# Side-chain swaps in an antibody Fv against a bacterial cytoplasmic protein

A surface crowded with lysines and glutamates poses a problem for a binder: opposite charges lie side by side, and every polar group taken out of water needs a new partner. The target here, a bacterial cytoplasmic protein, presented such a site across helices, strands and loops.

Target sequence: MEKKILFYGMTKEKMCFNHILLNALDLSEAGFEVKIIFEGGSVTLVENFEKENTGPYKKVKEKGLIAGICFACSKALGVLEANEKSGLPLLNDMMGHAGIKKYAEEGYEIISM

Starting Fv: VH: QVQLQESGPGLVKPSETLSLTCTVSGFKAKDVKLHWVRQAPGKGLEWLGVIFSKGRTLYNTPFTSRLTISVDTSKNQFSLKLSSVTAADTAVYYCARRRNFTFQHWGQGTLVTVSS VL: EIVLTQSPDFQSVTPKEKVTITCRASQSVQHQLHWYQQKPDQSPKLLIKHASVLESGIPSRFSGSGSGTDFTLTINSLEAEDAATYYCQQGEDSPSTFGQGTKLEIK

Predicted starting complex, target first:
Amino acid sequence: MEKKILFYGMTKEKMCFNHILLNALDLSEAGFEVKIIFEGGSVTLVENFEKENTGPYKKVKEKGLIAGICFACSKALGVLEANEKSGLPLLNDMMGHAGIKKYAEEGYEIISM
Amino acid sequence: QVQLQESGPGLVKPSETLSLTCTVSGFKAKDVKLHWVRQAPGKGLEWLGVIFSKGRTLYNTPFTSRLTISVDTSKNQFSLKLSSVTAADTAVYYCARRRNFTFQHWGQGTLVTVSS
Amino acid sequence: EIVLTQSPDFQSVTPKEKVTITCRASQSVQHQLHWYQQKPDQSPKLLIKHASVLESGIPSRFSGSGSGTDFTLTINSLEAEDAATYYCQQGEDSPSTFGQGTKLEIK
């Protein structure tokens, strides 16, 4: 069973977001096509993940599994400049936010955490 | 252990329908999304479309009016039909399995020549 | 759709030389850029995935680099068996697209 999975990451809890990263790697190794969006409060985690540059986050980024970071949430939560430095896309396709429509149309199953 | 094998007629007349099958082994067709890619002689690779395990399809824009991709799970086979063919449709046709955004498994390809 | 443009189209090369092939995407594909080798009368063979990750069983003389829109395939000491056509492919967006190809020939 080959599936497409989008993790629409909303949690600002780093421990919980680490489970998103771990599942993405596990699924990717099984041949799934996996994407991760940093949305909502999770946009504040990106700077910390970038500074640590450790295991799960580093591997996920190197595999191109991060679709991007919500632009509007980054601005609203005061982390826009930091998130621009990550080199990850700032997504604004849904009224300045990162939407799921593209992924739904391409057959992704959406997991929001 | 995925194996893919294309088959079909090597010669098709202009304006007729090109019809190919891809037989899979080592897994069940219901569990696989399958892509079709073609290559005109001396030219590059052109992605045609994909069928998902539940039967939904996506086609490359130039082919949306002429291309049909389908699956027969009882025969463990995928099919491609391209209608109203011209000489421009002469190519080697491949079926391919995509994993993790890459095409890791390809059939050997089958040449289809469109000629009167 | 995302257009991938390779350079050069053809290159005549000498064994032991370093060879560089480029691929430019019309819009960002992040790291979802993959390289294939195709020898005459054979199916394409995956060489490099996610811009820089070497596929299992591929010799270490092959390497890839880049992200976003500009990508490079490098062969660091060409061997005669490397004469083939090379394609880049993007997996970021639908439809999935390929570059036009780069043919390497041995002098």

All structures were computed, and effects on binding were assessed by scoring the modelled interfaces, not by measurement. Numbering is sequential along each chain, and binder residues are marked VH or VL. Each step was compared with the baseline, the best design up to that point.

## F to W at VH position 101 and E to S at VL position 92

Swapping F to W at VH position 101 and E to S at VL position 92 reduced predicted binding. VH F101, in CDR-H3, had rested against target E33 and K35 and hydrogen-bonded to E33 through its backbone. VL E92, in CDR-L3, had formed a salt bridge with target K35. The variant could not be placed reliably, and either the bulkier ring or the lost charge may have been responsible.

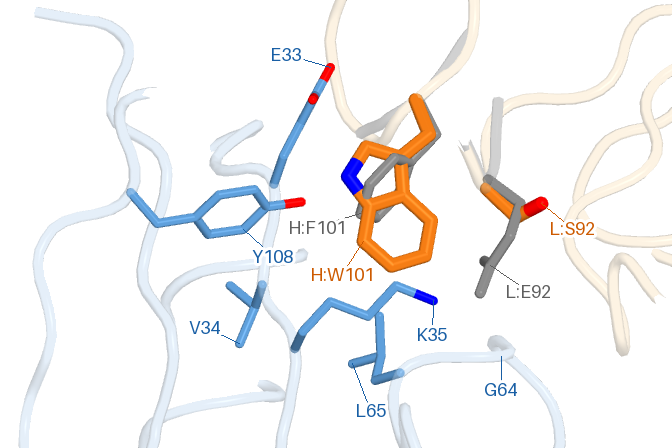
F to W at VH position 101 and E to S at VL position 92 are overlaid on the baseline pose, with old side chains gray, new ones orange and target residues, including E33 and K35, blue. Dashes in these pictures mark polar contacts in a single prediction; the text counts only contacts that most of the models share.

## Q to S at VL position 32

With Q to S at VL position 32, the Fv was less likely to bind, by the model. This CDR-L1 glutamine had hydrogen-bonded to the backbone of target K63 and G64. No dependable pose emerged with serine, which was probably too short to reach them.

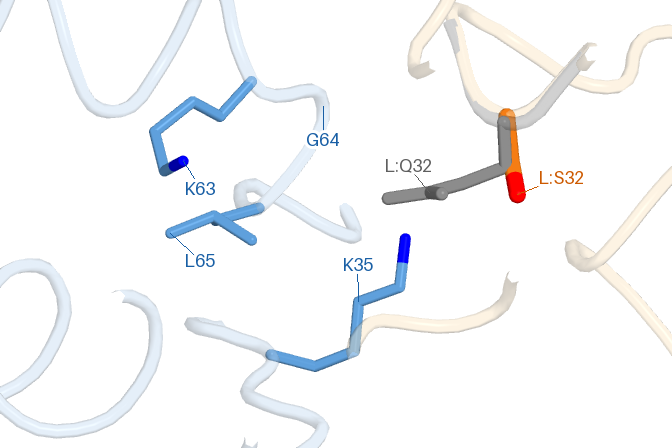
Q to S at VL position 32 is shown on the baseline pose beside target K63 and G64.

## R to Y at VH position 56 and Q to D at VL position 32

The modelled interface deteriorated after R to Y at VH position 56 and Q to D at VL position 32. VH R56, in CDR-H2, had hydrogen-bonded to the backbone of target E105, so both swaps replaced residues that engaged the target's main chain. Aspartate cannot donate hydrogen bonds as glutamine does, but the pose was uncertain and the two effects were inseparable.

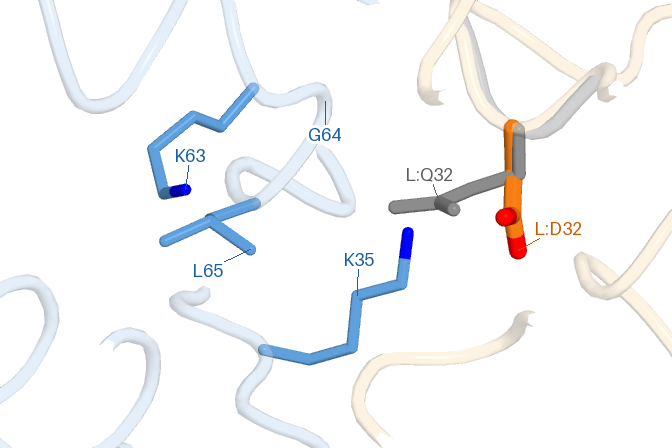
Q to D at VL position 32 is laid onto the baseline pose near target K63, G64 and L65.

## R to Y at VH position 99

R to Y at VH position 99 lowered predicted binding. The CDR-H3 arginine had hydrogen-bonded to the backbone of target A30, at a helix end, and lain against G31. Exposed carbonyls at such ends suit a flexible, positive donor, which may explain why the stiffer tyrosine gave no convincing complex.

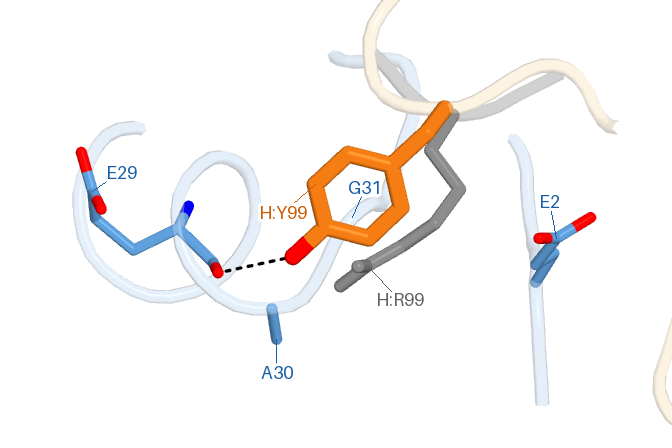
R to Y at VH position 99 appears with target E29, A30 and G31.

## R to H at VH position 56 and F to K at VH position 101

Combining R to H at VH position 56 with F to K at VH position 101 made binding less likely, by the model. The variant's placement was unresolved. Histidine may have fallen short of the target E105 backbone, while lysine would have put a positive charge where a ring had met target K35.

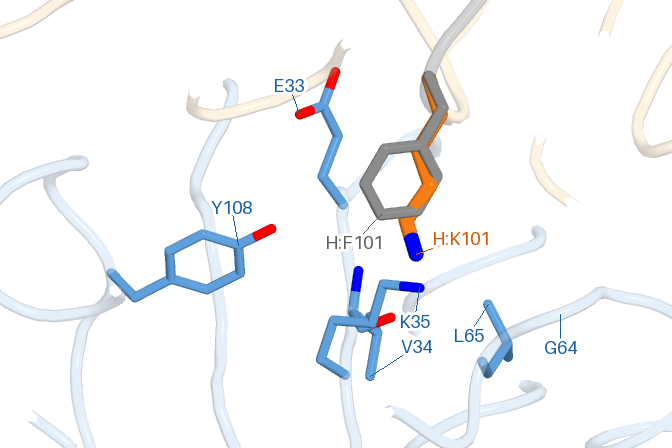
F to K at VH position 101 is overlaid on the baseline pose beside target E33, V34 and K35.

## Q to F at VL position 30

Predicted binding fell with Q to F at VL position 30. The CDR-L1 glutamine had hydrogen-bonded to the backbone of target I66 and touched P89. Although a phenyl ring can stack on proline, no reliable pose was found, suggesting that the polar amide or its slimmer shape mattered more.

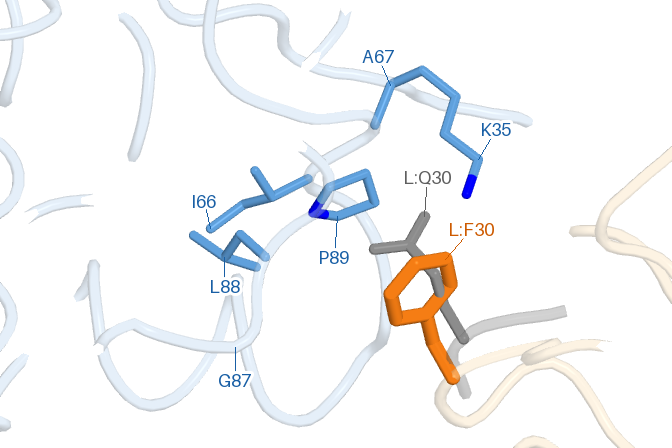
Q to F at VL position 30 is shown near target I66, A67 and P89.

## D to R at VH position 31 and E to D at VL position 92

This step paired D to R at VH position 31 with E to D at VL position 92, and the modelled interface deteriorated. VH D31, in CDR-H1, had only grazed target M1. The shorter VL acid may have strained the salt bridge to target K35, but without a trustworthy pose the VH charge reversal remained a possible cause too.

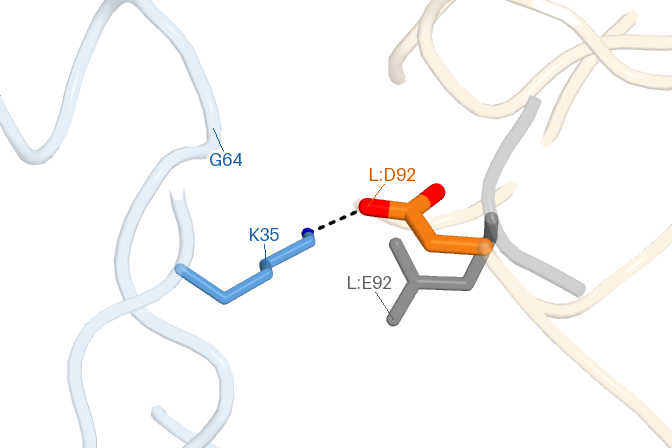
E to D at VL position 92 appears beside target K35 and G64.

## Q to Y at VL position 30 and E to D at VL position 92

Q to Y at VL position 30, together with E to D at VL position 92, reduced predicted binding. The model did not settle on a complex. Like phenylalanine, tyrosine removed the amide that had bonded to target I66, though a shorter reach toward target K35 could also have contributed.

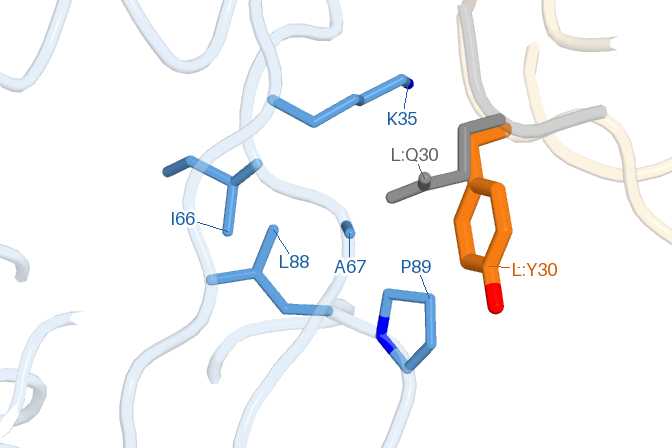
Q to Y at VL position 30 is laid onto the baseline pose near target I66 and P89.

## K to R at VH position 33

K to R at VH position 33 improved predicted binding, and the variant replaced the starting design as the baseline. The CDR-H1 lysine had formed a salt bridge with target E33 while lying near the like-charged K4. Arginine kept the bridge, packed against target K4 and added a hydrogen bond to the backbone of target E2. Its broad guanidinium group plausibly served several partners at once. Nearby, VH F52 gained packing against target K4, and VH R98 against target E33.

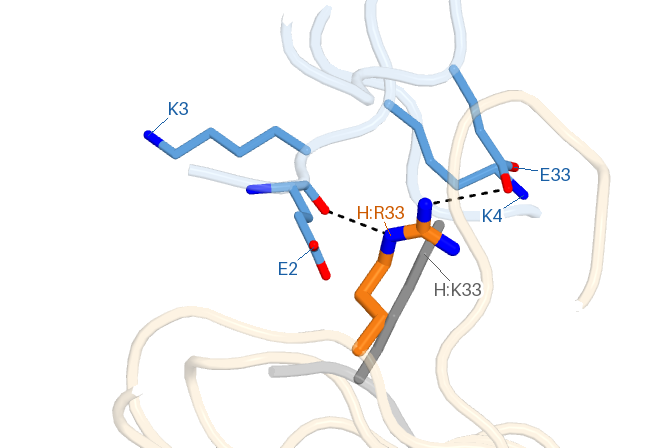
K to R at VH position 33 is shown with target E2, K4 and E33.

## H to R at VL position 31 and V to E at VL position 53

With H to R at VL position 31 and V to E at VL position 53, the modelled interface improved, and both swaps were carried forward. In CDR-L1, VL H31 had lain against target G64, whereas the arginine packed against target E62 and hydrogen-bonded to its backbone. In CDR-L2, VL V53 had lacked a steady contact, whereas the glutamate formed a salt bridge with target K63.

Both new residues appeared to complement this charged helix end, so neither could be credited alone. The gain came despite the loss of packing between VH F52 and target K4.

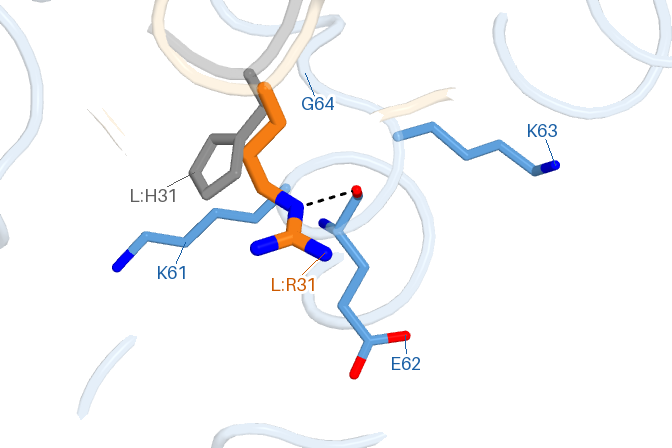
H to R at VL position 31 appears beside target E62, K63 and G64.

## T to S at VH position 102 and P to S at VL position 95

T to S at VH position 102 and P to S at VL position 95 made the Fv more likely to bind, by the model, and both entered the baseline. Neither position, in CDR-H3 and CDR-L3 respectively, touched the target steadily before or after. VL D93 lost both a salt bridge with target K102 and an unfavorable approach to target E106. The contacts did not clearly explain the gain.

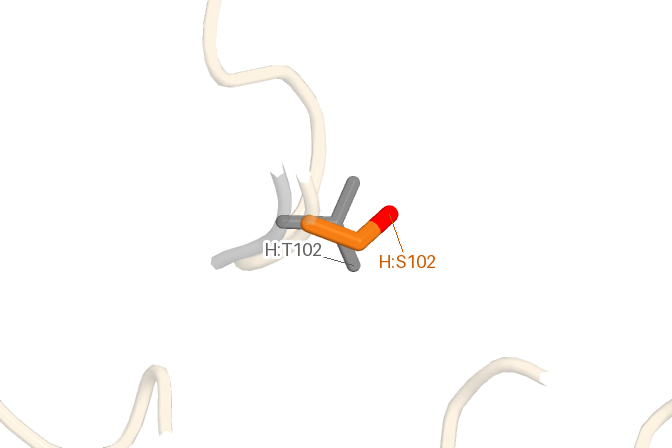
T to S at VH position 102 is shown with no target residue close enough to draw.

## K to H at VH position 54 and R to N at VL position 31

Predicted binding dropped sharply after K to H at VH position 54 and R to N at VL position 31. No credible pose remained. VH K54, in CDR-H2, had had no steady partner, so losing the hold of VL R31 on target E62 was the likelier cause, although it was not tested alone.

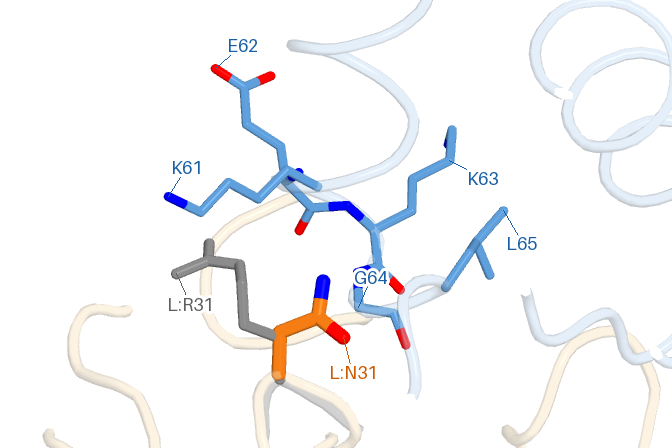
R to N at VL position 31 is overlaid on the baseline pose near target E62, K63 and G64.

## F to N at VH position 101

F to N at VH position 101 left the Fv far less likely to bind, by the model, and without a reliable placement. Asparagine could in principle keep the backbone hydrogen bond to target E33. The loss therefore pointed to the phenyl ring, which had probably covered the aliphatic stems of target E33 and K35.

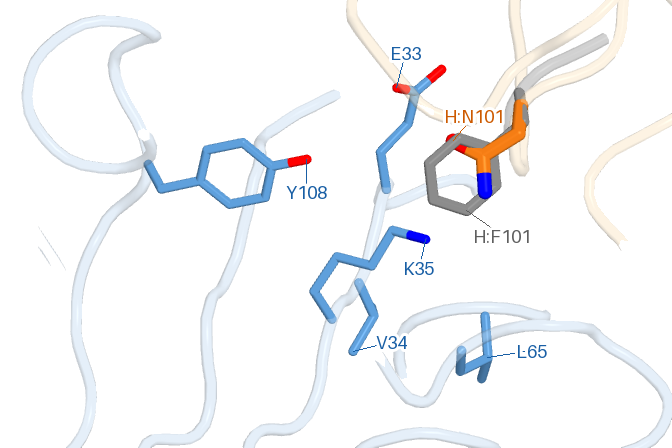
F to N at VH position 101 appears with target E33, V34 and K35.

## F to R at VH position 101 and D to H at VL position 93

The modelled interface deteriorated greatly with F to R at VH position 101 and D to H at VL position 93. The pose became uncertain. VL D93 had only brushed target E106, so suspicion fell mainly on exchanging the ring for a positive charge beside target K35.

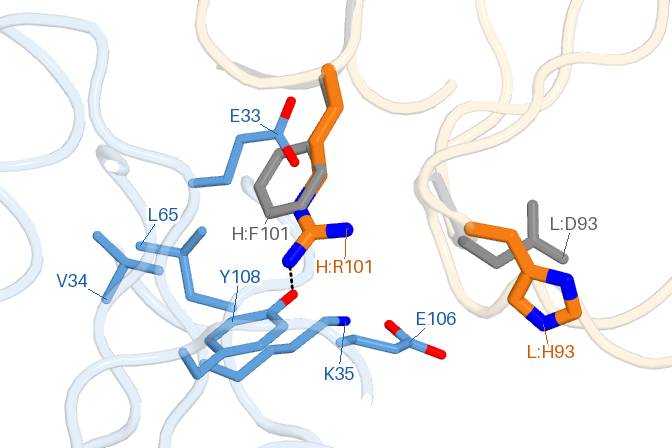
F to R at VH position 101 and D to H at VL position 93 are shown with target E33, K35 and E106.

## D to V at VH position 31 and F to R at VH position 101

Pairing D to V at VH position 31 with F to R at VH position 101 greatly reduced predicted binding. VH D31 had made only glancing contact with target E2. The lack of a well-defined complex again fitted a need for the phenyl ring, without excluding an effect of valine.

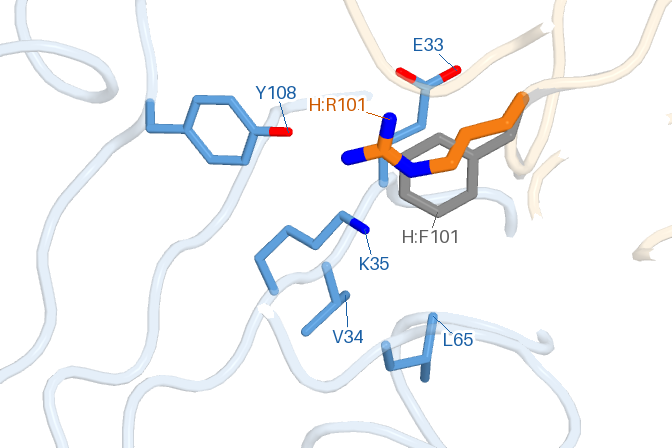
F to R at VH position 101 is laid onto the baseline pose beside target E33, K35 and Y108.

## N to D at VH position 100

After N to D at VH position 100, predicted binding improved, and the swap was kept. The CDR-H3 asparagine had hydrogen-bonded to both the side chain and backbone of target S28, packed against it, and shared a backbone-to-backbone bond with G31. Aspartate lost the bond to the S28 backbone, kept the rest and added packing against target G31. VL H50 also gained a hydrogen bond to the backbone of target K63. A carboxylate may have been the better acceptor for the serine hydroxyl.

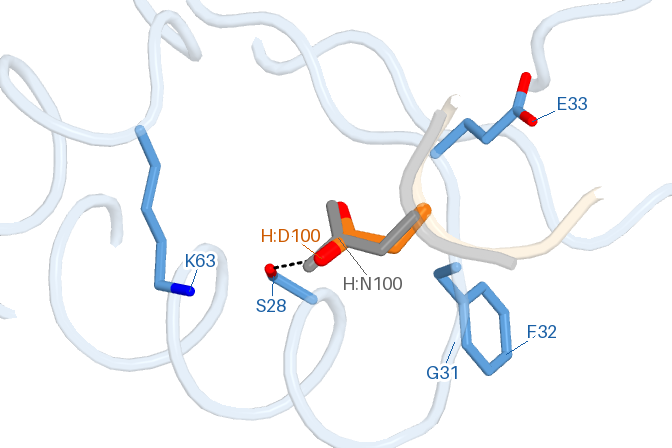
N to D at VH position 100 appears near target S28, G31 and K63.

## R to H at VH position 33 and R to N at VL position 31

With R to H at VH position 33 and R to N at VL position 31, binding was far less likely, by the model. The arginines had engaged target E2, K4 and E33 on the VH side, and target E62 and G64 on the VL side. The Fv now adopted a different pose: VH H33 bonded to the backbone of target E105 and touched E106, while VL N31 met target P89. The shift suggested that one or both arginines had helped fix the orientation.

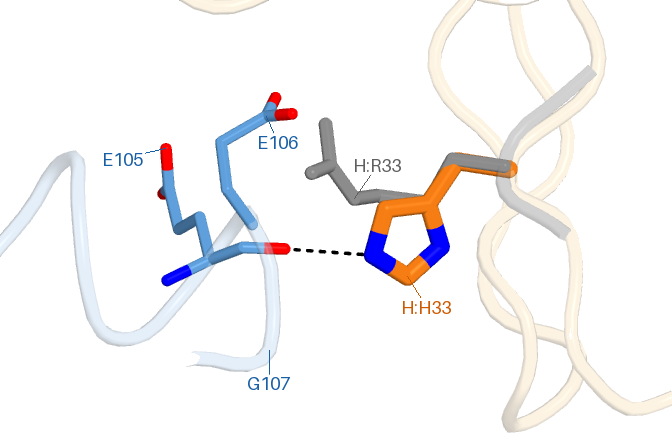
R to H at VH position 33 is shown near target E105, E106 and G107, with the baseline laid onto the variant's pose.

## F to P at VH position 101

F to P at VH position 101 caused a large deterioration of the modelled interface, leaving no dependable pose. Phenylalanine had packed along target E33, V34 and K35 and bonded to E33 through its backbone. Proline lacks both an aromatic ring and a backbone NH, so it probably compromised the packing and may have broken the bond.

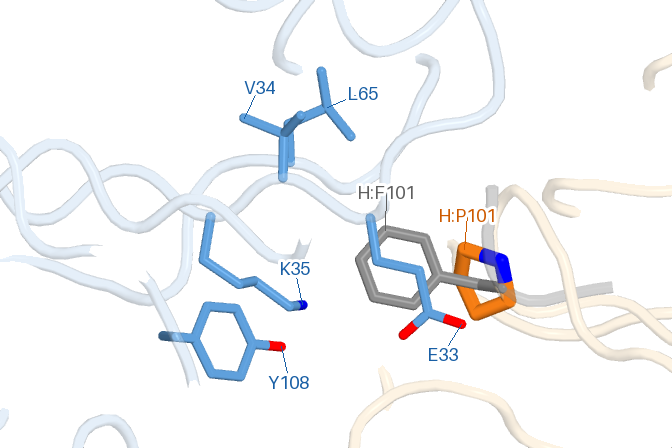
F to P at VH position 101 appears beside target E33, V34 and K35.

## The resulting design and what the target favored

The best design carried K to R at position 33, N to D at position 100 and T to S at position 102 in VH, with H to R at position 31, V to E at position 53 and P to S at position 95 in VL. Its predicted binding was far better than that of the start, and its interface was modelled with confidence.

Final Fv: VH: QVQLQESGPGLVKPSETLSLTCTVSGFKAKDVRLHWVRQAPGKGLEWLGVIFSKGRTLYNTPFTSRLTISVDTSKNQFSLKLSSVTAADTAVYYCARRRDFSFQHWGQGTLVTVSS VL: EIVLTQSPDFQSVTPKEKVTITCRASQSVQRQLHWYQQKPDQSPKLLIKHASELESGIPSRFSGSGSGTDFTLTINSLEAEDAATYYCQQGEDSSSTFGQGTKLEIK

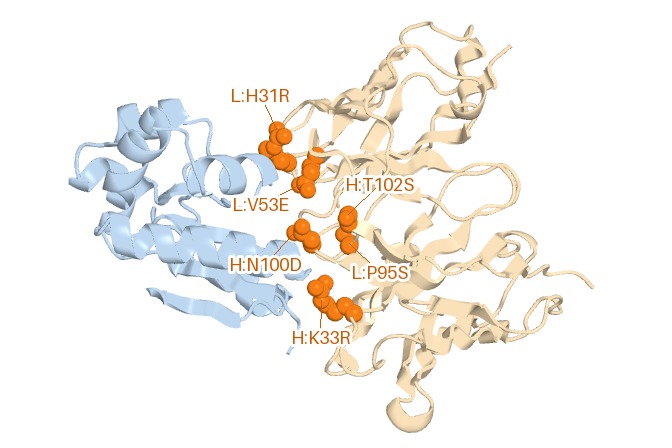
The whole final complex is shown with the target pale blue, the binder pale orange and the side chains that differ from the start as orange spheres.

In VH, the predictions favored phenylalanine at position 101, lying along the target strand from E33 to K35. Beside it, they preferred aspartate at position 100 for target S28 and arginine at position 99 for the backbone of target A30. Arginine at position 33 linked target E33 with the backbone of E2.

In VL, they favored long hydrogen-bond donors facing the target backbone from E62 to I66: glutamine at positions 30 and 32, and arginine at 31. Glutamates at VL positions 53 and 92 paired with target K63 and K35. Support for these acids, for VL R31 and for the two serines came only from paired swaps.

The predictions argued against replacing VH F101, placing aromatic rings at VH position 99 or VL position 30, and shortening the side chains that reached the target's backbone.